# Fitting a nanobody to the strands of a PA14 domain

How do you grip a protein surface where greasy and polar side chains sit side by side? Phenylalanine and valine favor burial, but covering them means also covering asparagine, glutamine and threonine, which then need hydrogen bond partners to replace water. That is the problem posed by our site, a patch of strands and loops on a PA14 domain-containing protein from Fusarium.

Here is the target: MSSAQGFITSTQPGRFTATFNIDDGVYVFSGNVNPPTQPFQSNFATLEYNSVESLGGFQQFNGIIGSGNEVSFTFSDGTAIKGPLDIPVNPASQVSGTGSWSLS

And here is the starting nanobody: QVQLVETGGGLVQAGGSLRLSCATSGFTFKILQAGWYRQAPGKERELVASILDDGGTLYADSVKGRFTISRDNAKNTISLEMNSLKPDDTAVYYCNIWIKGRGLTGNWGQGTQVTVSS

In silico complex, binder last:
């Protein structure tokens, strides 16, 4: 299990991106959440992953936004993204969704 | 090595406007995200606004509709236009950036003081 640092940002209801620096590459997860949430951000997010090969393609996830002033997404392959929220989200929301990784 | 210099603060009457500027230097990689933060006396630093490299923005509820964040990639500057200022906006304002391949800079320099009188 490896770890990387990044940030999570949602500037449109129901959508977010999570961006992580790994070596010389930037891995971006673009996801949609259900139900839609208010905008949120985490500048000190952590990605936990098995290998960079698992950071590809379509993924499903469950998440919690706002609980303990944190955001957390757990992917079906065991990949996890989490971090403290820079702006409070109240009430906390349980979400699920889908998205895909890309390498920039 | 990475340097962030905030300017544009000052004393202004309630209802007035200011434009803050953040000059960045000391790196060659792309800025992926930039943000303005503020810290009032006796309070913790809070996010005010952020902007992504694709232009998407996010604002704290307390400043929505009054503040506008922007960036000029050619000049490596991040700006915060502040309108309809309130006494509660009084704080030291800081910028920070997330650099491709390097991450968030932890350098919270001197900042720029904004004081809004009633």
């Amino acid at each position: 299990m490896s770890s990387a640092q990044g940030f999570i940002t949602s500037t449109q209801p129901g959508r977010f991106t999570a961006t992580f620096n790994i070596d010389d590459g930037v891995y971006v997860f673009s996801g949609n959440v259900n139900p839609p949430t208010q905008p949120f951000q985490s500048n000190f997010a952590t990605l936990e992953y098995n290998s960079v090969e698992s950071l590809g393609g379509f993924q499903q996830f469950n998440g919690i936004i706002g609980s303990g002033n944190e955001v957390s997404f757990t992917f079906s392959d065991g990949t996890a993204i989490k971090g403290p929220l820079d702006i409070p989200v109240n009430p906390a929301s349980q979400v699920s969704g889908t998205g895909s990784w890309s390498l920039s | 090595q990475v340097q962030l210099v905030e300017t544009g603060g000052g004393l202004v009457q309630a209802g007035g406007s200011l434009r803050l500027s953040c000059a960045t230097s000391g790196f060659t990689f792309k800025i992926l995200q930039a943000g303005w933060y503020r810290q009032a006396p006796g309070k913790e630093r809070e996010l005010v606004a952020s902007i992504l490299d694709d232009g998407g923005t996010l604002y704290a509820d307390s400043v929505k509709g009054r503040f506008t964040i922007s960036r000029d990639n050619a000049k490596n500057t991040i700006s915060l236009e502040m309108n309809s200022l309130k006494p509660d906006d009084t704080a030291v304002y800081y910028c920070n950036i997330w650099i491709k391949g390097r991450g968030l800079t932890g350098n919270w320099g001197q900042g720029t003081q904004v004081t809004v009188s009633s």

Numbering runs sequentially along each chain, without any antibody scheme. Every structure and outcome here is computed rather than measured, with each effect judged by comparing predicted interfaces. At each step, a script mutates the best design so far, which we will call the current lead.

## The CDR2 flank and the strand face

We begin with L58V, in the binder's CDR2, and the modelled interface deteriorates. Leucine rests against target P39, F40 and I87, whereas valine only grazes I87 and a few nearby residues. Although binder W98 gains a hydrogen bond to target N43, the shorter reach probably costs more. We keep leucine.

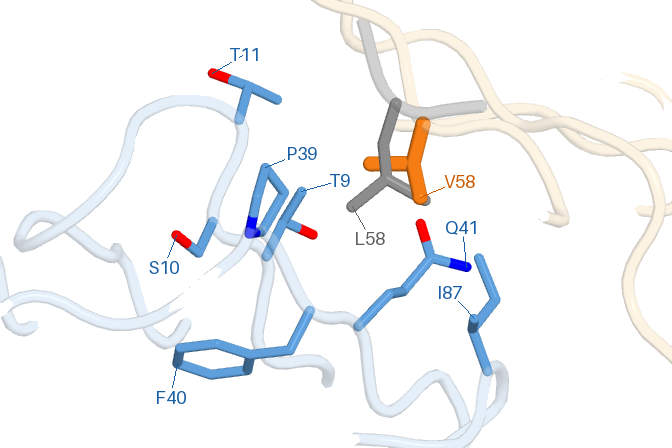
L58V near target P39, F40, Q41 and I87, with the old side chain in gray, the new one in orange and the target's residues in blue. These views use one predicted model apiece and draw its polar contacts as dashes; only those that persist from model to model count as bonds in the text.

Over in CDR3, W98L underperforms the current lead in silico by a wide margin. The tryptophan lies across target Q5, G6 and F7, and with leucine the nanobody has no reliable predicted placement. Glycine leaves the strand's backbone exposed, which plausibly suits a broad, flat ring. Tryptophan stays.

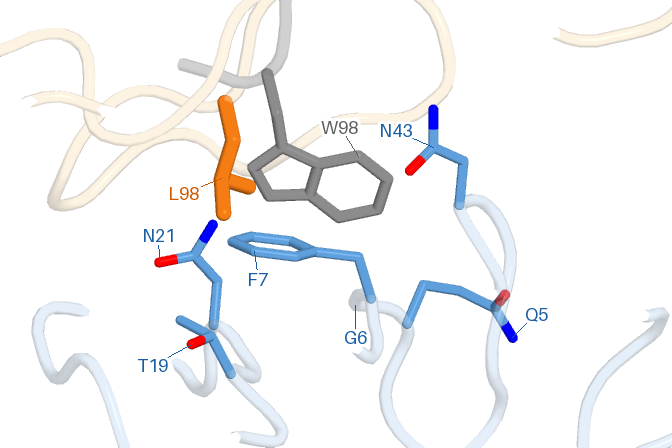
W98L beside target Q5, G6, F7 and N43.

With Y59F, in CDR2, the modelled interface is essentially unchanged. Tyrosine only brushes target I87, and phenylalanine makes no lasting contact, so the hydroxyl seems to matter little. The mutation is not carried forward.

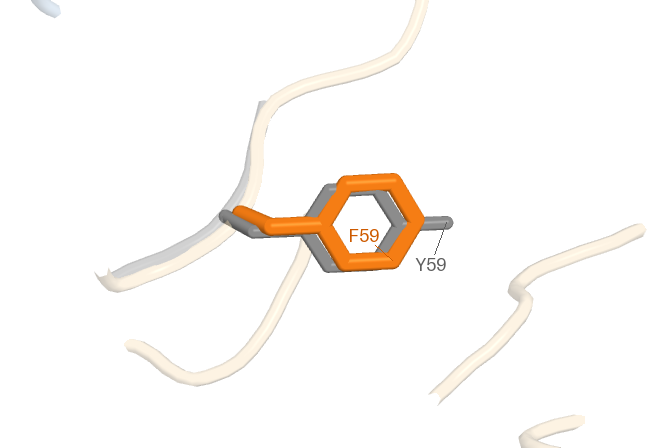
Y59F, with no target residue close enough to be drawn.

The next step pairs L32F in CDR1 with K100N in CDR3, and the modelled interface deteriorates sharply. Binder L32 sits against target F7 and V26, and binder K100 also leans on that valine. The variant cannot be placed with confidence. The ring may crowd the patch, or asparagine may fall short of it, but we cannot separate the two. Both are dropped.

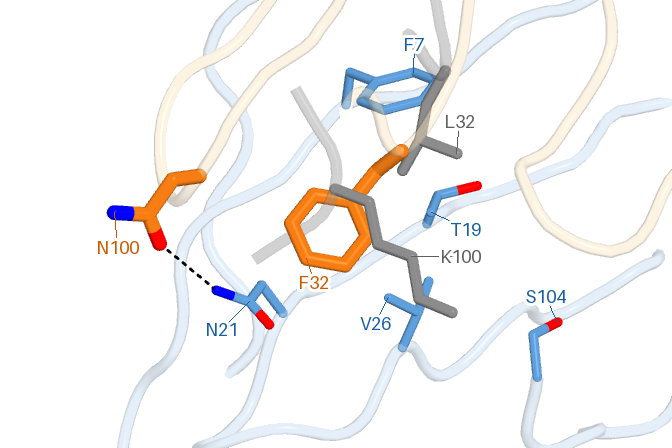
L32F and K100N near target F7, T19, N21 and V26.

G103S, in CDR3, outperforms the current lead in silico and takes its place. Glycine and serine alike merely skim target N21, so local contacts do not explain the gain. Elsewhere, binder W98 acquires a hydrogen bond to target N43, and framework W108 settles against target F44. Perhaps the loop sits a little differently.

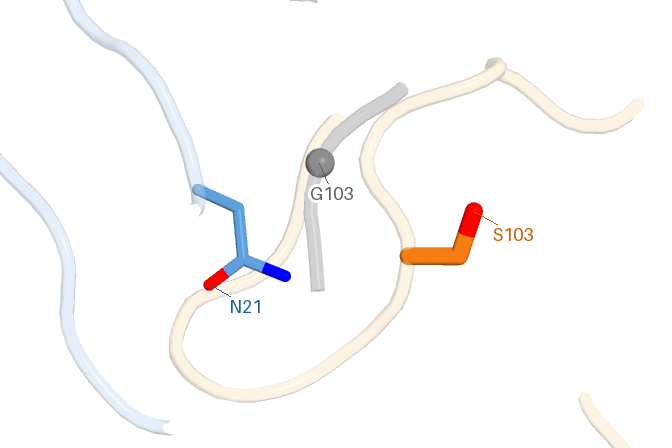
G103S beside target N21, with the old binder laid onto the new pose.

Now take W98S: the modelled interface deteriorates severely. In the current lead, this tryptophan covers target Q5, G6 and F7 and hydrogen bonds to both the backbone and side chain of target N43. With serine, no convincing complex emerges. A hydroxyl can hydrogen bond, but presumably cannot replace the ring's reach and area, so we discard it.

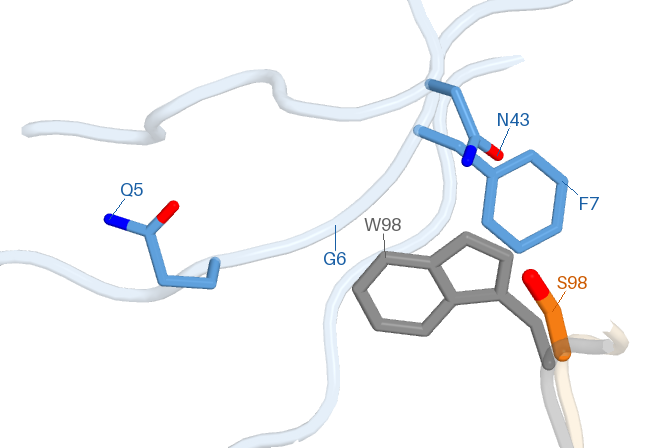
W98S with target Q5, G6, F7 and N43, the variant laid onto the earlier design's pose.

## Around the target's Q41 to F44 loop

L52I in CDR2 and G106Q in CDR3 arrive together, and the modelled interface improves. Leucine touches target T9, while isoleucine, branched nearer the backbone, reaches T11 as well. Where glycine has no stable contact, glutamine hydrogen bonds to the backbone of target N43 and lies against F44. Binder L104 also gains a backbone hydrogen bond to target N21. Either mutation could be responsible, and both go forward.

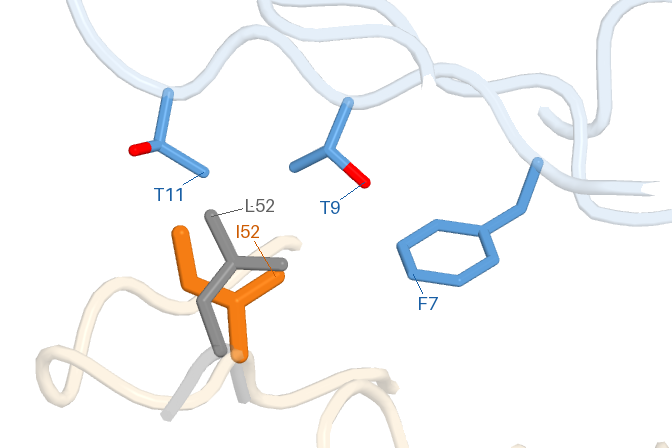
L52I beside target F7, T9 and T11.

Back in CDR2, L58A underperforms heavily in silico. Leucine now nestles against target Q41 and I87, which alanine hardly reaches. Together with the valine result, this suggests that the position needs enough hydrocarbon to span the gap. Leucine remains.

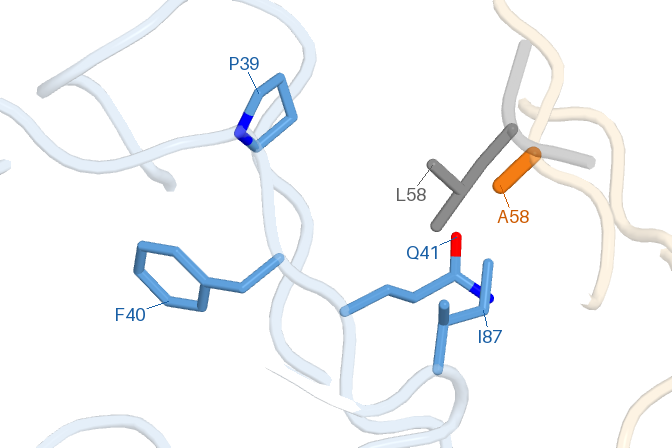
L58A near target P39, F40, Q41 and I87.

S103N leaves the modelled interface about where it is. Both serine and asparagine make only glancing contact with target N21 and D23, so the amide apparently finds nothing extra to do on this part of CDR3. The current lead keeps serine.

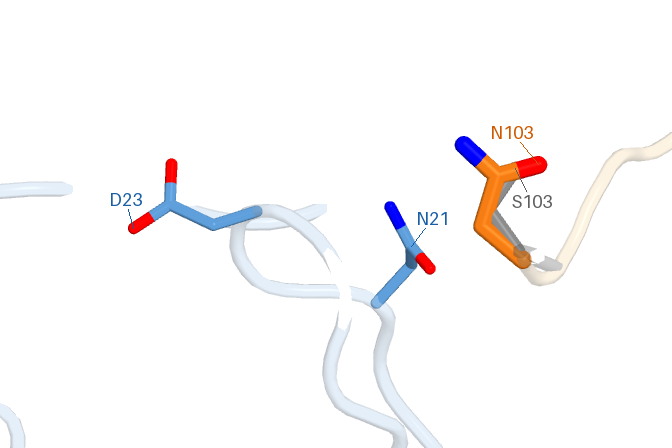
S103N next to target N21 and D23.

When S50K enters CDR2, the modelled interface deteriorates greatly. Serine hydrogen bonds to target Q41. Lysine instead forms a salt bridge with target D86, and framework Y37 loses its packing against target N43. Notice that a new salt bridge is no guarantee of progress: the long, charged side chain probably disturbs a close polar fit. We retain serine.

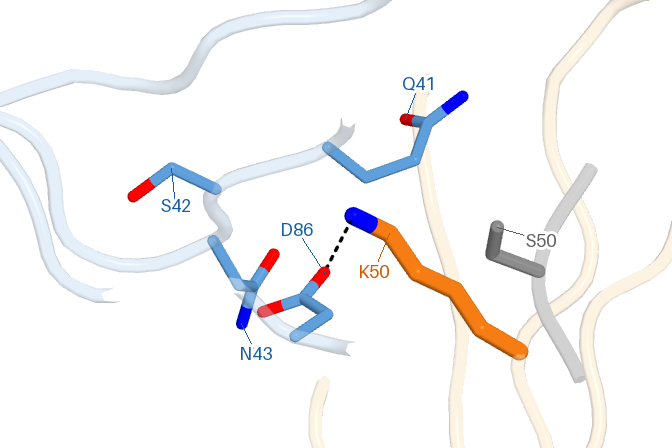
S50K among target Q41, S42, N43 and D86.

In CDR1, Q33L outperforms the current lead in silico and is adopted. Glutamine contacts target F7 and Q41 and hydrogen bonds to N43. Leucine gives up that bond, keeps the other contacts and adds target T9. The likely lesson is that, between an aromatic ring and a threonine methyl group, nonpolar packing is worth more than this hydrogen bond.

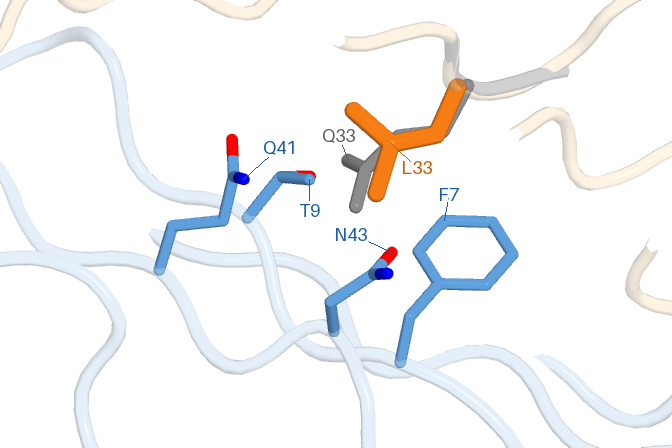
Q33L with target F7, T9, Q41 and N43.

## CDR3 and its neighbors across the site

W98P makes the modelled interface deteriorate drastically. Tryptophan covers target G6 and F7 and bonds to N43, while the proline variant has no trustworthy docking arrangement. Proline lacks both an aromatic face and a hydrogen bond donor, and it may also strain the backbone. As with leucine and serine, losing the indole ring is the simplest explanation, and the current lead stands.

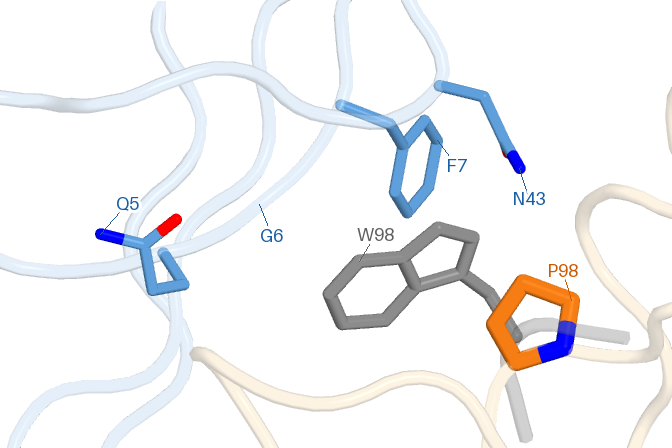
W98P with target Q5, G6, F7 and N43, the variant laid onto the earlier design's pose.

Combining S50R in CDR2 with N96R in CDR3 gives a design that underperforms badly in silico. The serine and asparagine hydrogen bond to target Q41 and N43, respectively. With arginines there, the prediction settles on no dependable complex. Bulk and charge may be hard to accommodate, though we cannot assign the loss to either mutation. Neither is kept.

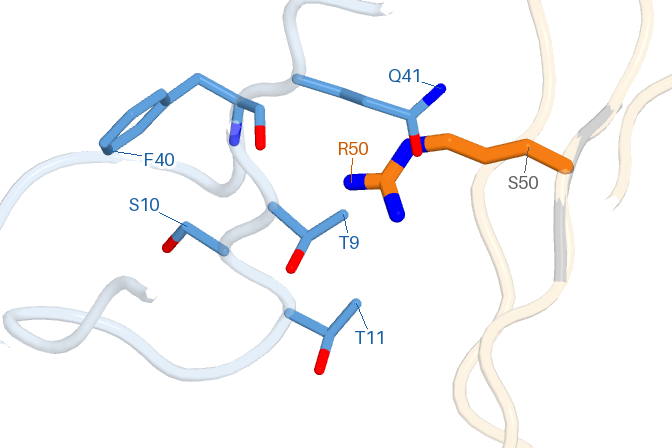
S50R near target T9, T11, F40 and Q41, the variant laid onto the earlier design's pose.

Further along CDR3 comes L104Y, and the modelled interface deteriorates steeply. Leucine tucks among target F7, T19, F20, N21 and V26, and its backbone hydrogen bonds to N21. Tyrosine holds no persistent contact, suggesting that its longer, rigid ring does not fit. Binder L58 picks up target P39, but that does not compensate, and L104 stays.

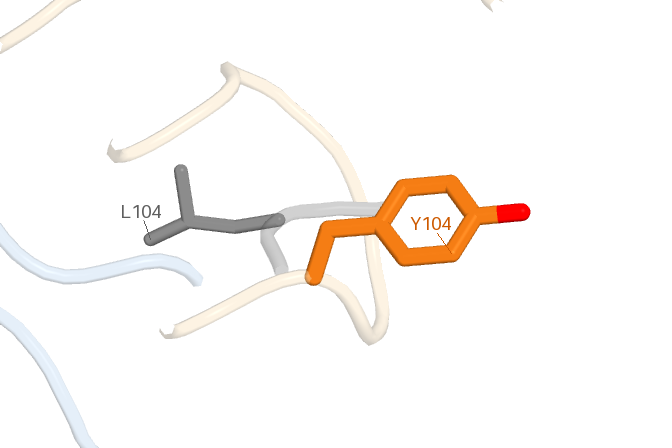
L104Y, with the old binder laid onto the new pose and no target residue near enough to be drawn.

With G55S in CDR2 and S103G in CDR3, the modelled interface improves, and both join the current lead. Position 55 has no consistent target contact before or after. The restored glycine lightly touches target N21, D24 and V26, where serine just brushes N21. These contacts do not explain the gain. Since serine outperforms glycine at 103 in an earlier setting, the preference may depend on context, or G55S may be responsible.

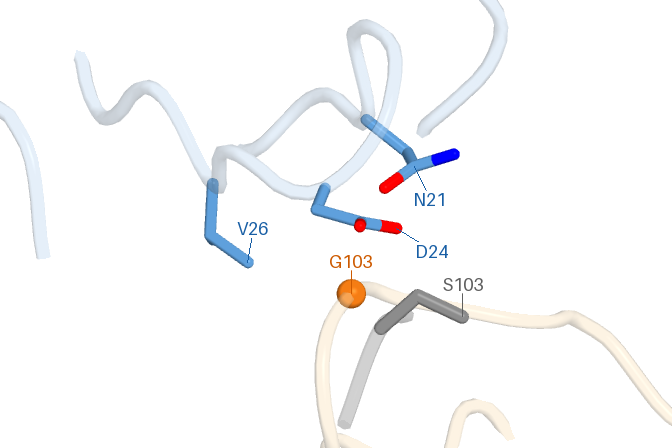
S103G beside target N21, D24 and V26.

L58I performs on a par with the current lead in silico, so leucine is retained. Both isomers lie against target Q41 and I87. Set beside valine and alanine, this suggests that size matters more here than where the side chain branches.

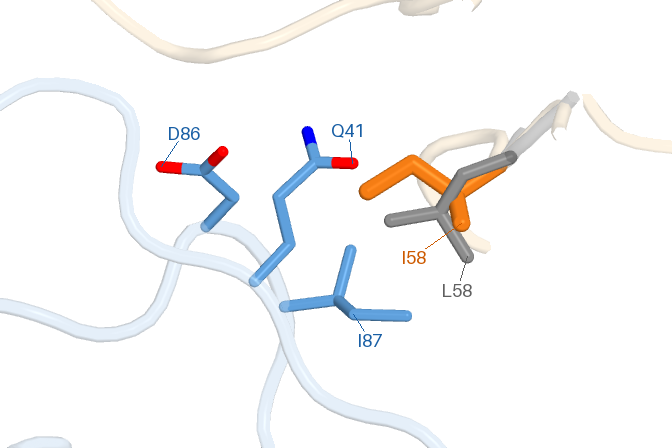
L58I near target Q41, D86 and I87.

At the base of CDR3, N96K underperforms by a long way in silico. Asparagine hydrogen bonds to target N43, whereas lysine finds no regular partner, and the nanobody shifts. Binder G101 gains a backbone hydrogen bond to target N21 and binder L104 meets target F44, but binder L33 loses target T9, Q41 and N43. A long cation seems to suit this spot poorly, and asparagine stays.

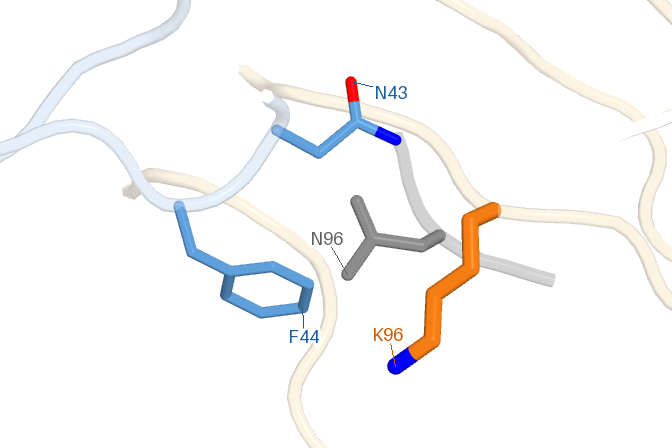
N96K beside target N43 and F44.

## The whole interface

The best design overall carries Q33L, L52I, G55S and G106Q, with position 103 back at glycine. It far outperforms the starting nanobody in silico, and its interface is predicted with confidence.

Here is its sequence: QVQLVETGGGLVQAGGSLRLSCATSGFTFKILLAGWYRQAPGKERELVASIIDDSGTLYADSVKGRFTISRDNAKNTISLEMNSLKPDDTAVYYCNIWIKGRGLTQNWGQGTQVTVSS

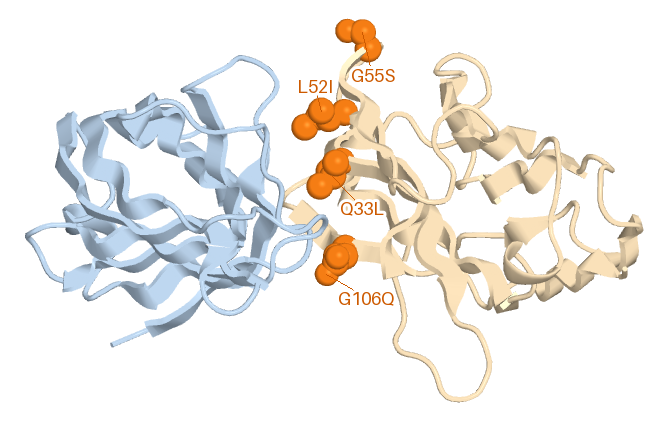
The whole final complex, with the target in pale blue, the binder in pale orange and the side chains that differ from the start as orange spheres.

So what does this target want? On the strands, the predictions favor well-fitted hydrophobic side chains around target F7. That means tryptophan at binder position 98, which also hydrogen bonds to target N43, and leucines at binder positions 33 and 104. On the flank, they favor leucine or isoleucine at binder position 58, large enough to reach target Q41 and I87.

Along the target's Q41 to F44 loop, they favor neutral hydrogen bond partners: binder S50 for target Q41, and binder N96 for target N43. Binder Q106, on that same loop, and I52, against target T9, are favored as a pair. Framework Y37 and W108 also meet the loop, and binder R102 forms a salt bridge with target D24, though no step tests these three.

What the predictions disfavor is removing the ring at binder position 98, shortening 58, swapping tyrosine into 104, or putting long, positive side chains at 50 or 96. The modelled interface does best with snug nonpolar packing on the strands and uncharged polar groups facing the loop.